The target is Alkyl hydroperoxide reductase subunit C/Thiol specific antioxidant domain-containing protein.

Target sequence: MKKRQFLQLAAGGLCLGGLGVLGSSQAQAPASSASSVSSSASAPQTELELLEHSLSGVDANGKKLALTDFPKQTVLVSFFTAGCNLCNHDLKLMREFYVRNVKRNFILLGISMDQNKADFDAYNQIVSVTVPKEQRFPILWRNAPGHKDSFGTIAKQPTHFVLDRKRHILLRREGTFQPNDWDMLWEWLDA

Starting binder sequence: QETEEEMRERFRKELEAYNKGEVKKPPDVLLYASIQGVSGPYSEEEMDEIIDALVKHLKEKEKQ

Co-folded model of the target and the binder:
């Protein structure tokens, strides 16, 4: 992790394969084996994880919101759909976590991937009636006109991202938040 | 307008339909249960608890 340059080492390695010369039947492209790939644990991270991420969208009331509205905060961004039971289970735990961490260096944002606005609206209506106000967090609709974000294709529901104060990804979780993910989130908020 | 008794009967039928695998799009009571972290199949006790809680919320909203 100290060296992001990873491996410039191969820089010198033109293996001229000296040649076990002797057997002229060569086929043994042993040279190809010379391109031994060292599977290093320091393999480069994906470009997506290194970027400063952006999000600009619209909530159920038409109010605009962007990641830049939360300077100097750790942000948990959760992608979901209204009918996803695993998503809703995670979001319930995340609402409870949010309330217990009222120091406000932490914000939770939901991004609905519902295809129909009616499903997004129904979810928000139930939340507005049944979830205590202090547990509510901003929820944006990914398919709203004008929505833009840098998180790419979301293949699993739920999918969660924890962003640092500079909007770089600290954690990407495809699927339900795991015990170690909670431990790491606690550690970042305590720092 | 739907009376409270009619509303409770509707919610119960919706939860029972879910238990039988007959759900095209989740009605409000199923969405509420999911948001509260309760997934089916629902027992009779769970149905009572879900229905009582949702009805209470709706009545409290009406008074506000």
């Amino acid at each position: 992790m100290k060296k992001r340059q990873f491996l410039q080492l191969a820089a010198g390695g033109l293996c001229l394969g000296g040649l076990g010369v002797l057997g002229s039947s060569q086929a043994q492209a042993p040279a190809s084996s010379a391109s031994s790939v060292s599977s290093s644990a320091s393999a480069p991270q994906t470009e997506l994880e290194l970027l400063e991420h952006s999000l600009s969208g619209v909530d159920a009331n038409g109010k605009k919101l962007a990641l830049t509205d939360f300077p100097k905060q750790t942000v948990l961004v959760s992608f979901f759909t209204a009918g996803c039971n695993l998503c809703n289970h995670d979001l319930k735990l995340m609402r409870e976590f949010y309330v217990r961490n009222v120091k406000r260096n932490f914000i939770l944002l939901g991004i609905s991937m519902d295809q129909n606005k009616a499903d997004f609206d129904a979810y928000n209506q139930i939340v507005s009636v049944t979830v205590p106000k202090e547990q509510r967090f901003p929820i944006l609709w990914r398919n709203a006109p004008g929505h833009k974000d840098s998180f790419g294709t979301i293949a699993k529901q739920p999918t969660h991202f924890v962003l640092d104060r500079k909007r770089h990804i600290l954690l990407r979780r495809e699927g339900t938040f795991q015990p170690n993910d909670w431990d790491m989130l606690w550690e970042w908020l305590d720092a | 307008q739907e009376t409270e008794e009619e509303m409770r009967e509707r919610f119960r039928k919706e939860l029972e339909a879910y238990n039988k695998g007959e759900v095209k799009k989740p009605p409000d009571v199923l969405l509420y249960a999911s948001i509260q972290g309760v997934s089916g199949p629902y027992s009779e006790e769970e149905m009572d608890e879900i229905i009582d809680a949702l009805v209470k919320h709706l009545k409290e909203k009406e008074k506000q």

All structures and binding outcomes here are computed predictions, and none has been measured.

## Mutant 1: D28S+Y32H+L58I

D28S+Y32H+L58I ranks lower than the starting design, which remains the current lead. In binder helix 2, Y32 lies against target I126 and T130, whereas the shorter H32 reaches only T130. S28 keeps the aspartate's contact with target I126, and position 58 in helix 3 still just grazes target V129. Binder H57 gains a contact with V129. Reduced cover of the hydrophobic I126 is a plausible cost, though no mutation is isolated.

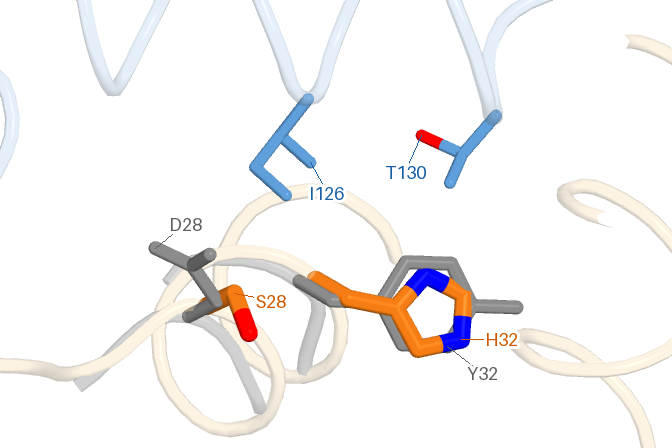
Binder mutations Y32H and D28S near target I126 and T130, with old side chains gray, new ones orange and target residues blue. The close-ups each come from a single predicted structure, whose polar contacts are dashed; the text follows the consensus of the predictions, so the two can differ.

## Mutant 2: I35E

I35E scores below the current lead. I35, in binder helix 2, packs against target Y123 and I126 while making a backbone-mediated hydrogen bond with target R95. The mutant has no reliably predicted pose. Glutamate might seem a good partner for that arginine, but it probably puts a charge where nonpolar packing is needed.

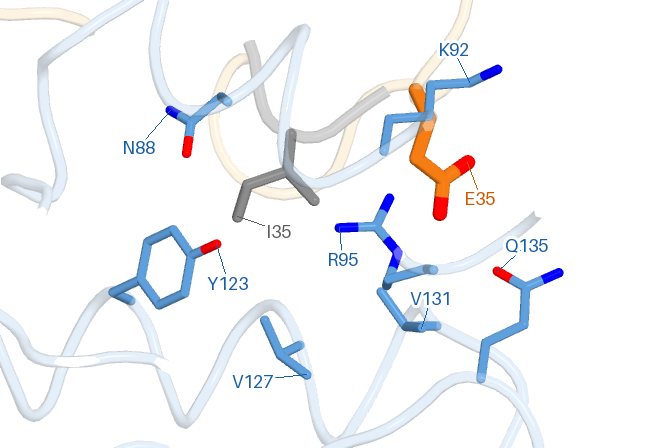
I35E laid onto the earlier pose, near target R95, Y123 and V127.

## Mutant 3: L31K+Q36L+H57Y

L31K+Q36L+H57Y is expected to hurt binding badly, and the prediction no longer places the binder with confidence. In the current lead, L31 of helix 2 fits against target A82, A122 and I126, Q36 brushes target K92 and T130, and H57 of helix 3 rests on T130. Lysine in the nonpolar site of L31 is a likely culprit, although the other mutations may contribute.

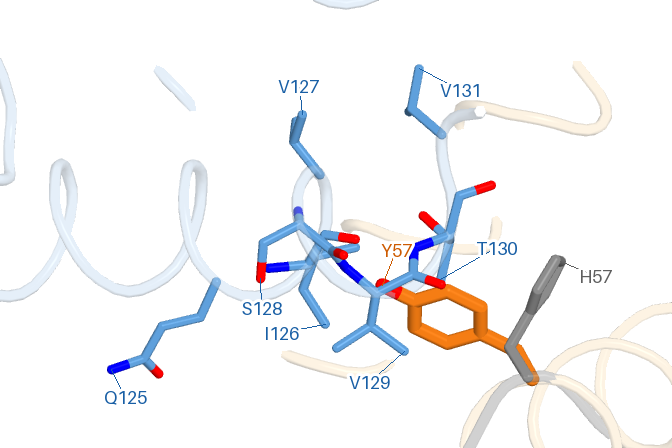
H57Y laid onto the earlier pose, near target V129 and T130.

## Mutant 4: S34Q

S34Q ranks about level with the current lead and is not kept. S34, in binder helix 2, hydrogen-bonds to target N85 and N88 and packs against N88. Glutamine retains only the packing, which suggests that these hydrogen bonds are not essential.

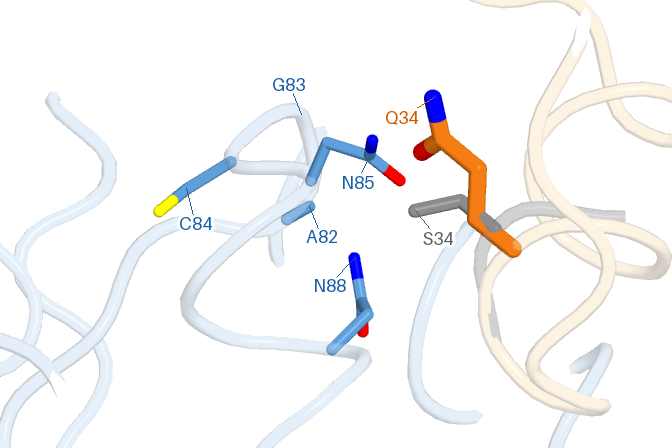
S34Q beside target N85 and N88.

## Mutant 5: Q36M+L54F+K59L

Q36M+L54F+K59L scores far above the current lead and takes its place. Where Q36 only brushed the target, M36 packs against target T130 and V131. In binder helix 3, L54 grazed T130, but the larger F54 lies against both target I126 and T130. Position 59 has no consistent contact before or after, and binder I35 now also reaches target V127. Fuller nonpolar coverage around T130 probably explains the gain, though this mutant alone cannot divide the credit.

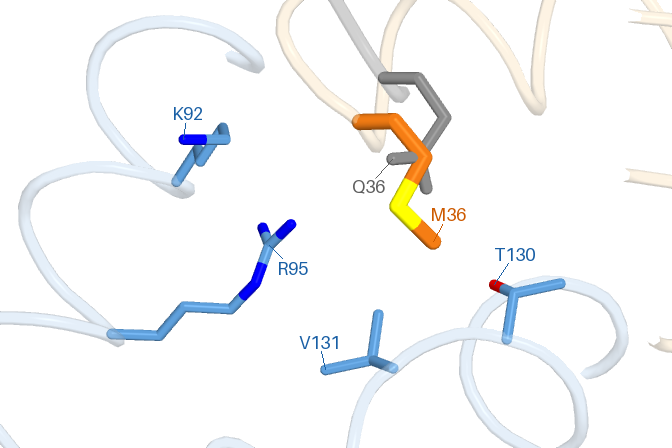
Q36M near target T130 and V131, with the old binder laid onto the new pose.

## Mutant 6: H57A

H57A leaves the ranking essentially unchanged, so the current lead stays. Binder H57 packs on target T130 and hydrogen-bonds to the backbone of target V129, while alanine only skims the two. The histidine's contacts therefore appear dispensable.

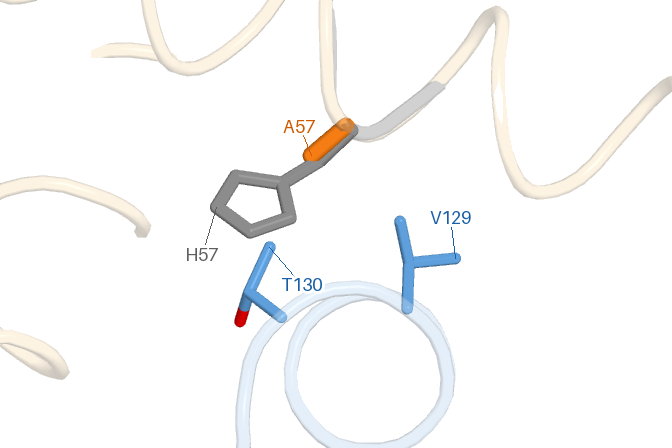
H57A near target V129 and T130, with the old binder laid onto the new pose.

## Mutant 7: D28N+S34P+I35V

D28N+S34P+I35V ranks far lower than the current lead, with no dependable pose. All three sit in binder helix 2, where D28 contacts target I126, S34 bonds to target N85 and N88, and I35 covers target Y123, I126 and V127. Proline lacks a backbone NH and may distort the helix, and valine offers less nonpolar surface than isoleucine. Either could matter, but the effects cannot be separated.

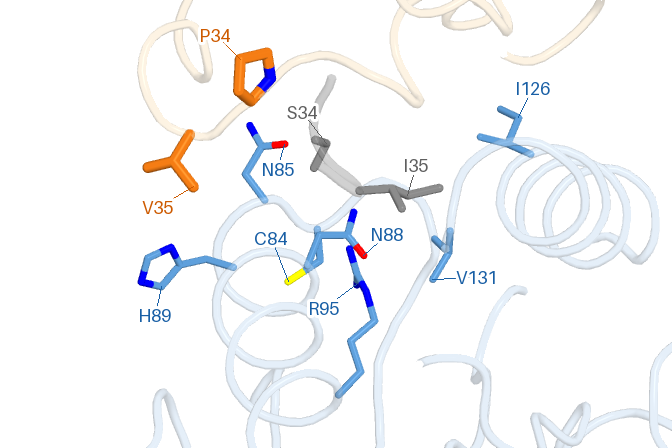
I35V and S34P laid onto the earlier pose, near target N85, N88, R95 and I126.

## Mutant 8: F54L

With F54L, the binder scores well below the current lead. Restoring the original leucine removes the ring that packs on target I126 and T130, and the predicted pose becomes uncertain. This single reversal shows that F54 matters in this background, probably because it spans a gap that leucine fills poorly. It does not show whether M36 or L59 also helps.

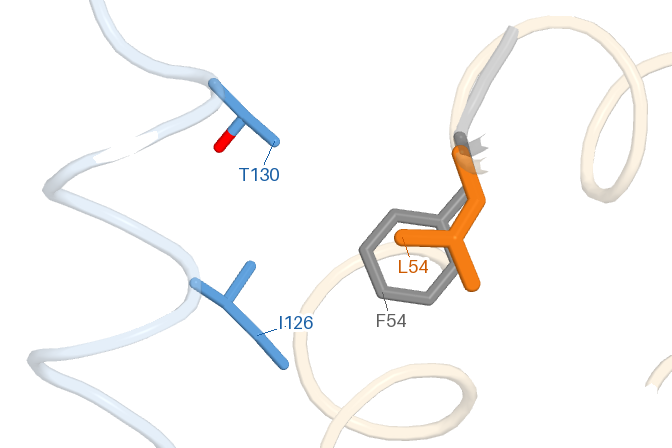
F54L laid onto the earlier pose, near target I126 and T130.

## Mutant 9: V55A

V55A is expected to help, and the mutant becomes the current lead. Neither valine nor alanine at this position in binder helix 3 touches the target consistently. The binder's loop residue S39 recovers a contact with target N85 that it had in the starting design. Alanine favors helices more than valine does, so the benefit may come through the binder's fold, but the contacts do not establish a cause.

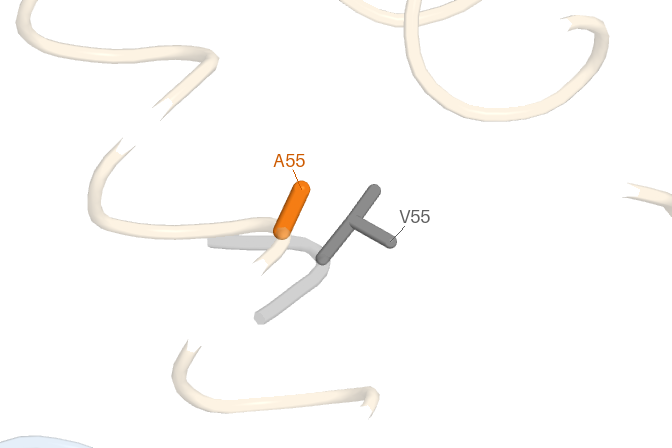
V55A, with no target residue close enough to be drawn.

## Mutant 10: Y32W+I35E+S39A

Y32W+I35E+S39A scores far below the current lead and yields no trustworthy pose. It alters three binder contacts: Y32 with target I126 and T130, I35 with target Y123 and I126, and S39 with target N85. I35E was already unfavorable alone, so the charge is again suspect. Tryptophan and alanine cannot be judged separately here.

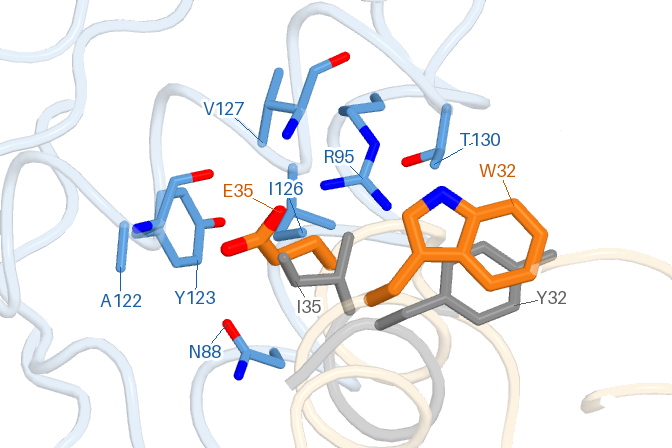
I35E and Y32W laid onto the earlier pose, near target R95, Y123, I126 and T130.

## Mutant 11: P26I+L30V+H57A

P26I+L30V+H57A ranks higher, and all three mutations pass into the current lead. In a binder loop, P26 has no lasting target contact, while I26 lightly touches target G83. Position 30 in helix 2 makes no consistent contact either way, and A57 trades packing on target T130 for glancing contact with V129 and T130. H57A alone was neutral in an earlier background, which hints at a role for the other two, but these small contact changes do not explain the gain.

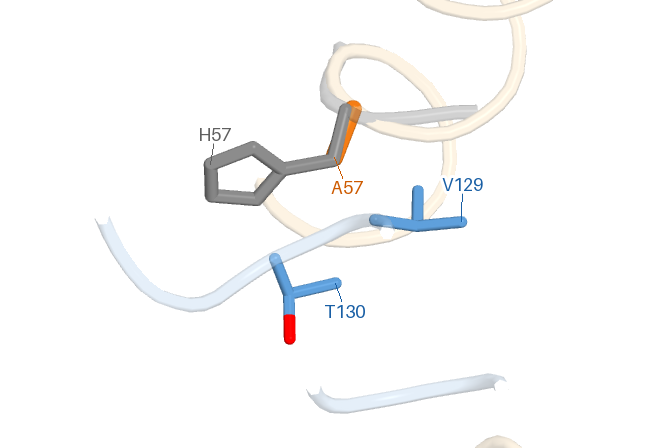
H57A beside target V129 and T130.

## Mutant 12: L31F

L31F is expected to hurt considerably and is dropped. Binder L31 nestles against target A82, A122, Y123 and I126. Phenylalanine keeps the other contacts but loses Y123. Both side chains are hydrophobic, so shape is the likely issue, with a flat, rigid ring fitting this site less well than a branched leucine.

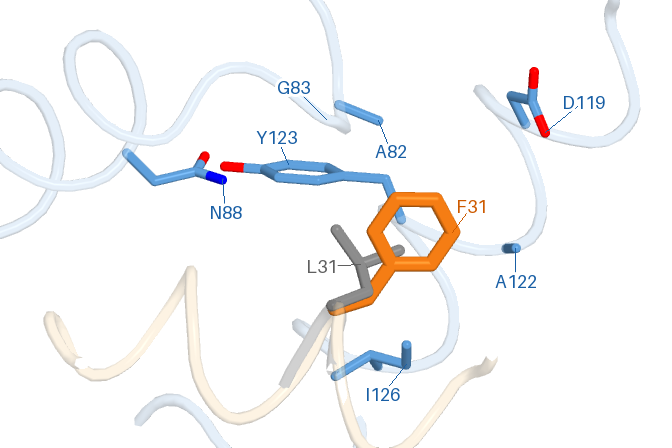
L31F among target A82, A122, Y123 and I126.

## Mutant 13: S34H

S34H ranks much lower than the current lead. Histidine packs against target N85 and N88 and keeps the serine's hydrogen bond to N85, but loses the one to N88. Binder S39 also loses contact with N85. Glutamine gave up both bonds at no clear cost in mutant 4, so the bulky, inflexible ring is a likelier cause than the missing bond.

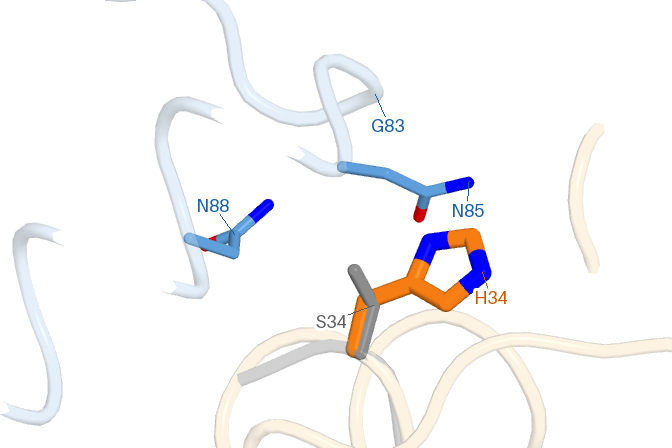
S34H near target G83, N85 and N88, with the old binder laid onto the new pose.

## Mutant 14: S34Q+F54T+K61F

S34Q+F54T+K61F scores a long way below the current lead. This time Q34 hydrogen-bonds to and packs against both target N85 and N88, and F61 in helix 3 rests on target V129 as the lysine did. T54, however, loses the phenylalanine's contact with target T130. The binder shifts, with A57 settling on V129 while L31 leaves target A122 and S39 leaves N85. Given mutant 8, losing F54 is the most plausible cause, though it is not isolated here.

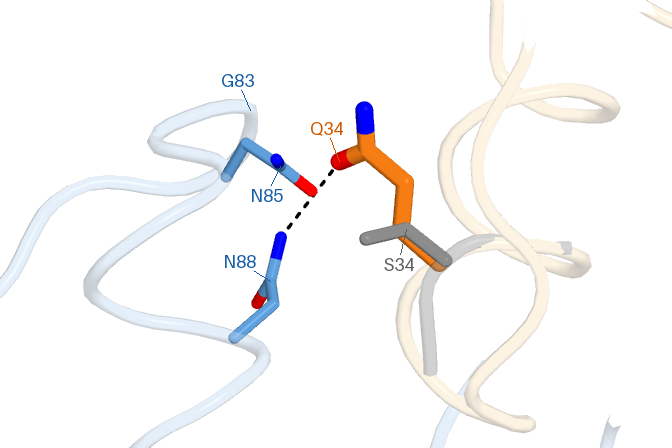
S34Q near target G83, N85 and N88, with the old binder laid onto the new pose.

## Mutant 15: L58F

L58F ranks lower than the current lead and is not kept. In binder helix 3, L58 only grazes target V129, whereas F58 packs against it and draws binder A57 into contact with V129 and T130. These added contacts do not explain the drop, and they show that more packing need not improve a prediction.

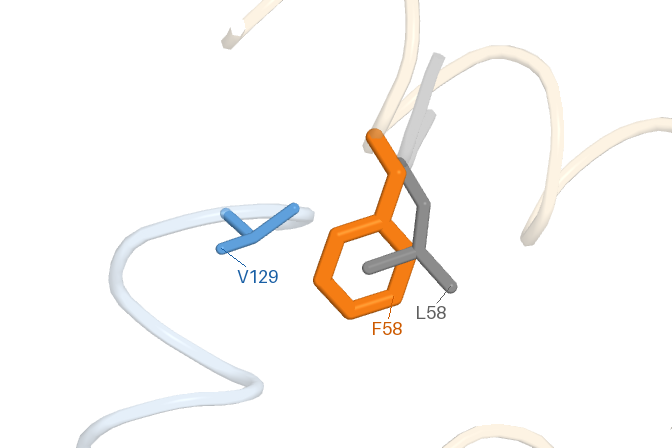
L58F beside target V129.

## What the target wants

The best design is mutant 11, carrying P26I+L30V+Q36M+L54F+V55A+H57A+K59L. It ranks far higher than the starting design, and its interface is predicted with confidence.

Final binder sequence: QETEEEMRERFRKELEAYNKGEVKKIPDVVLYASIMGVSGPYSEEEMDEIIDAFAKALLEKEKQ

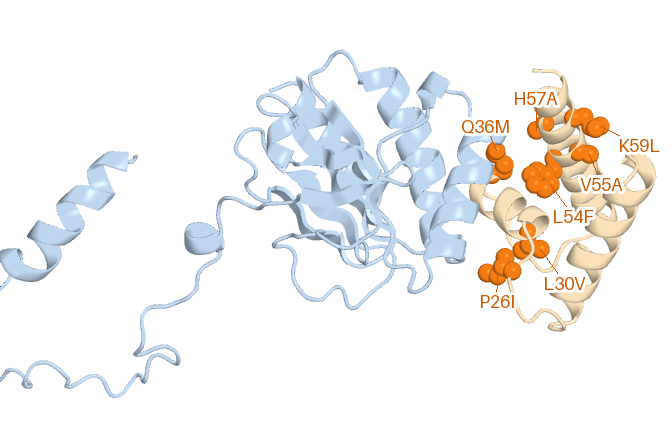
The final complex, with the target pale blue, the binder pale orange and side chains that differ from the start shown as orange spheres.

The predictions favor close nonpolar packing along the target's helical surface from A122 to T130. Binder helix 2 supplies most of it, with leucine at 31 against target A82, A122, Y123 and I126, and isoleucine at 35 against Y123, I126 and V127, along with a backbone hydrogen bond to R95. Binder Y32 bridges I126 and T130, and M36 and F54 add cover on T130. Of those three, only the phenylalanine at 54 is supported by a single mutation.

Beside target N85 and N88, the predictions favor a small or flexible polar side chain at binder position 34: serine is retained and glutamine is tolerated. Binder D28, S39 and K61 also contact the target but are never varied alone. Position 57 can be small, and alanine is favored over valine at 55, away from the interface.

The changes to avoid are glutamate at 35, rings at 31, 34 or 58, and a smaller side chain at 54. Lysine at 31 and proline at 34 are also suspect, though each appears only in combination.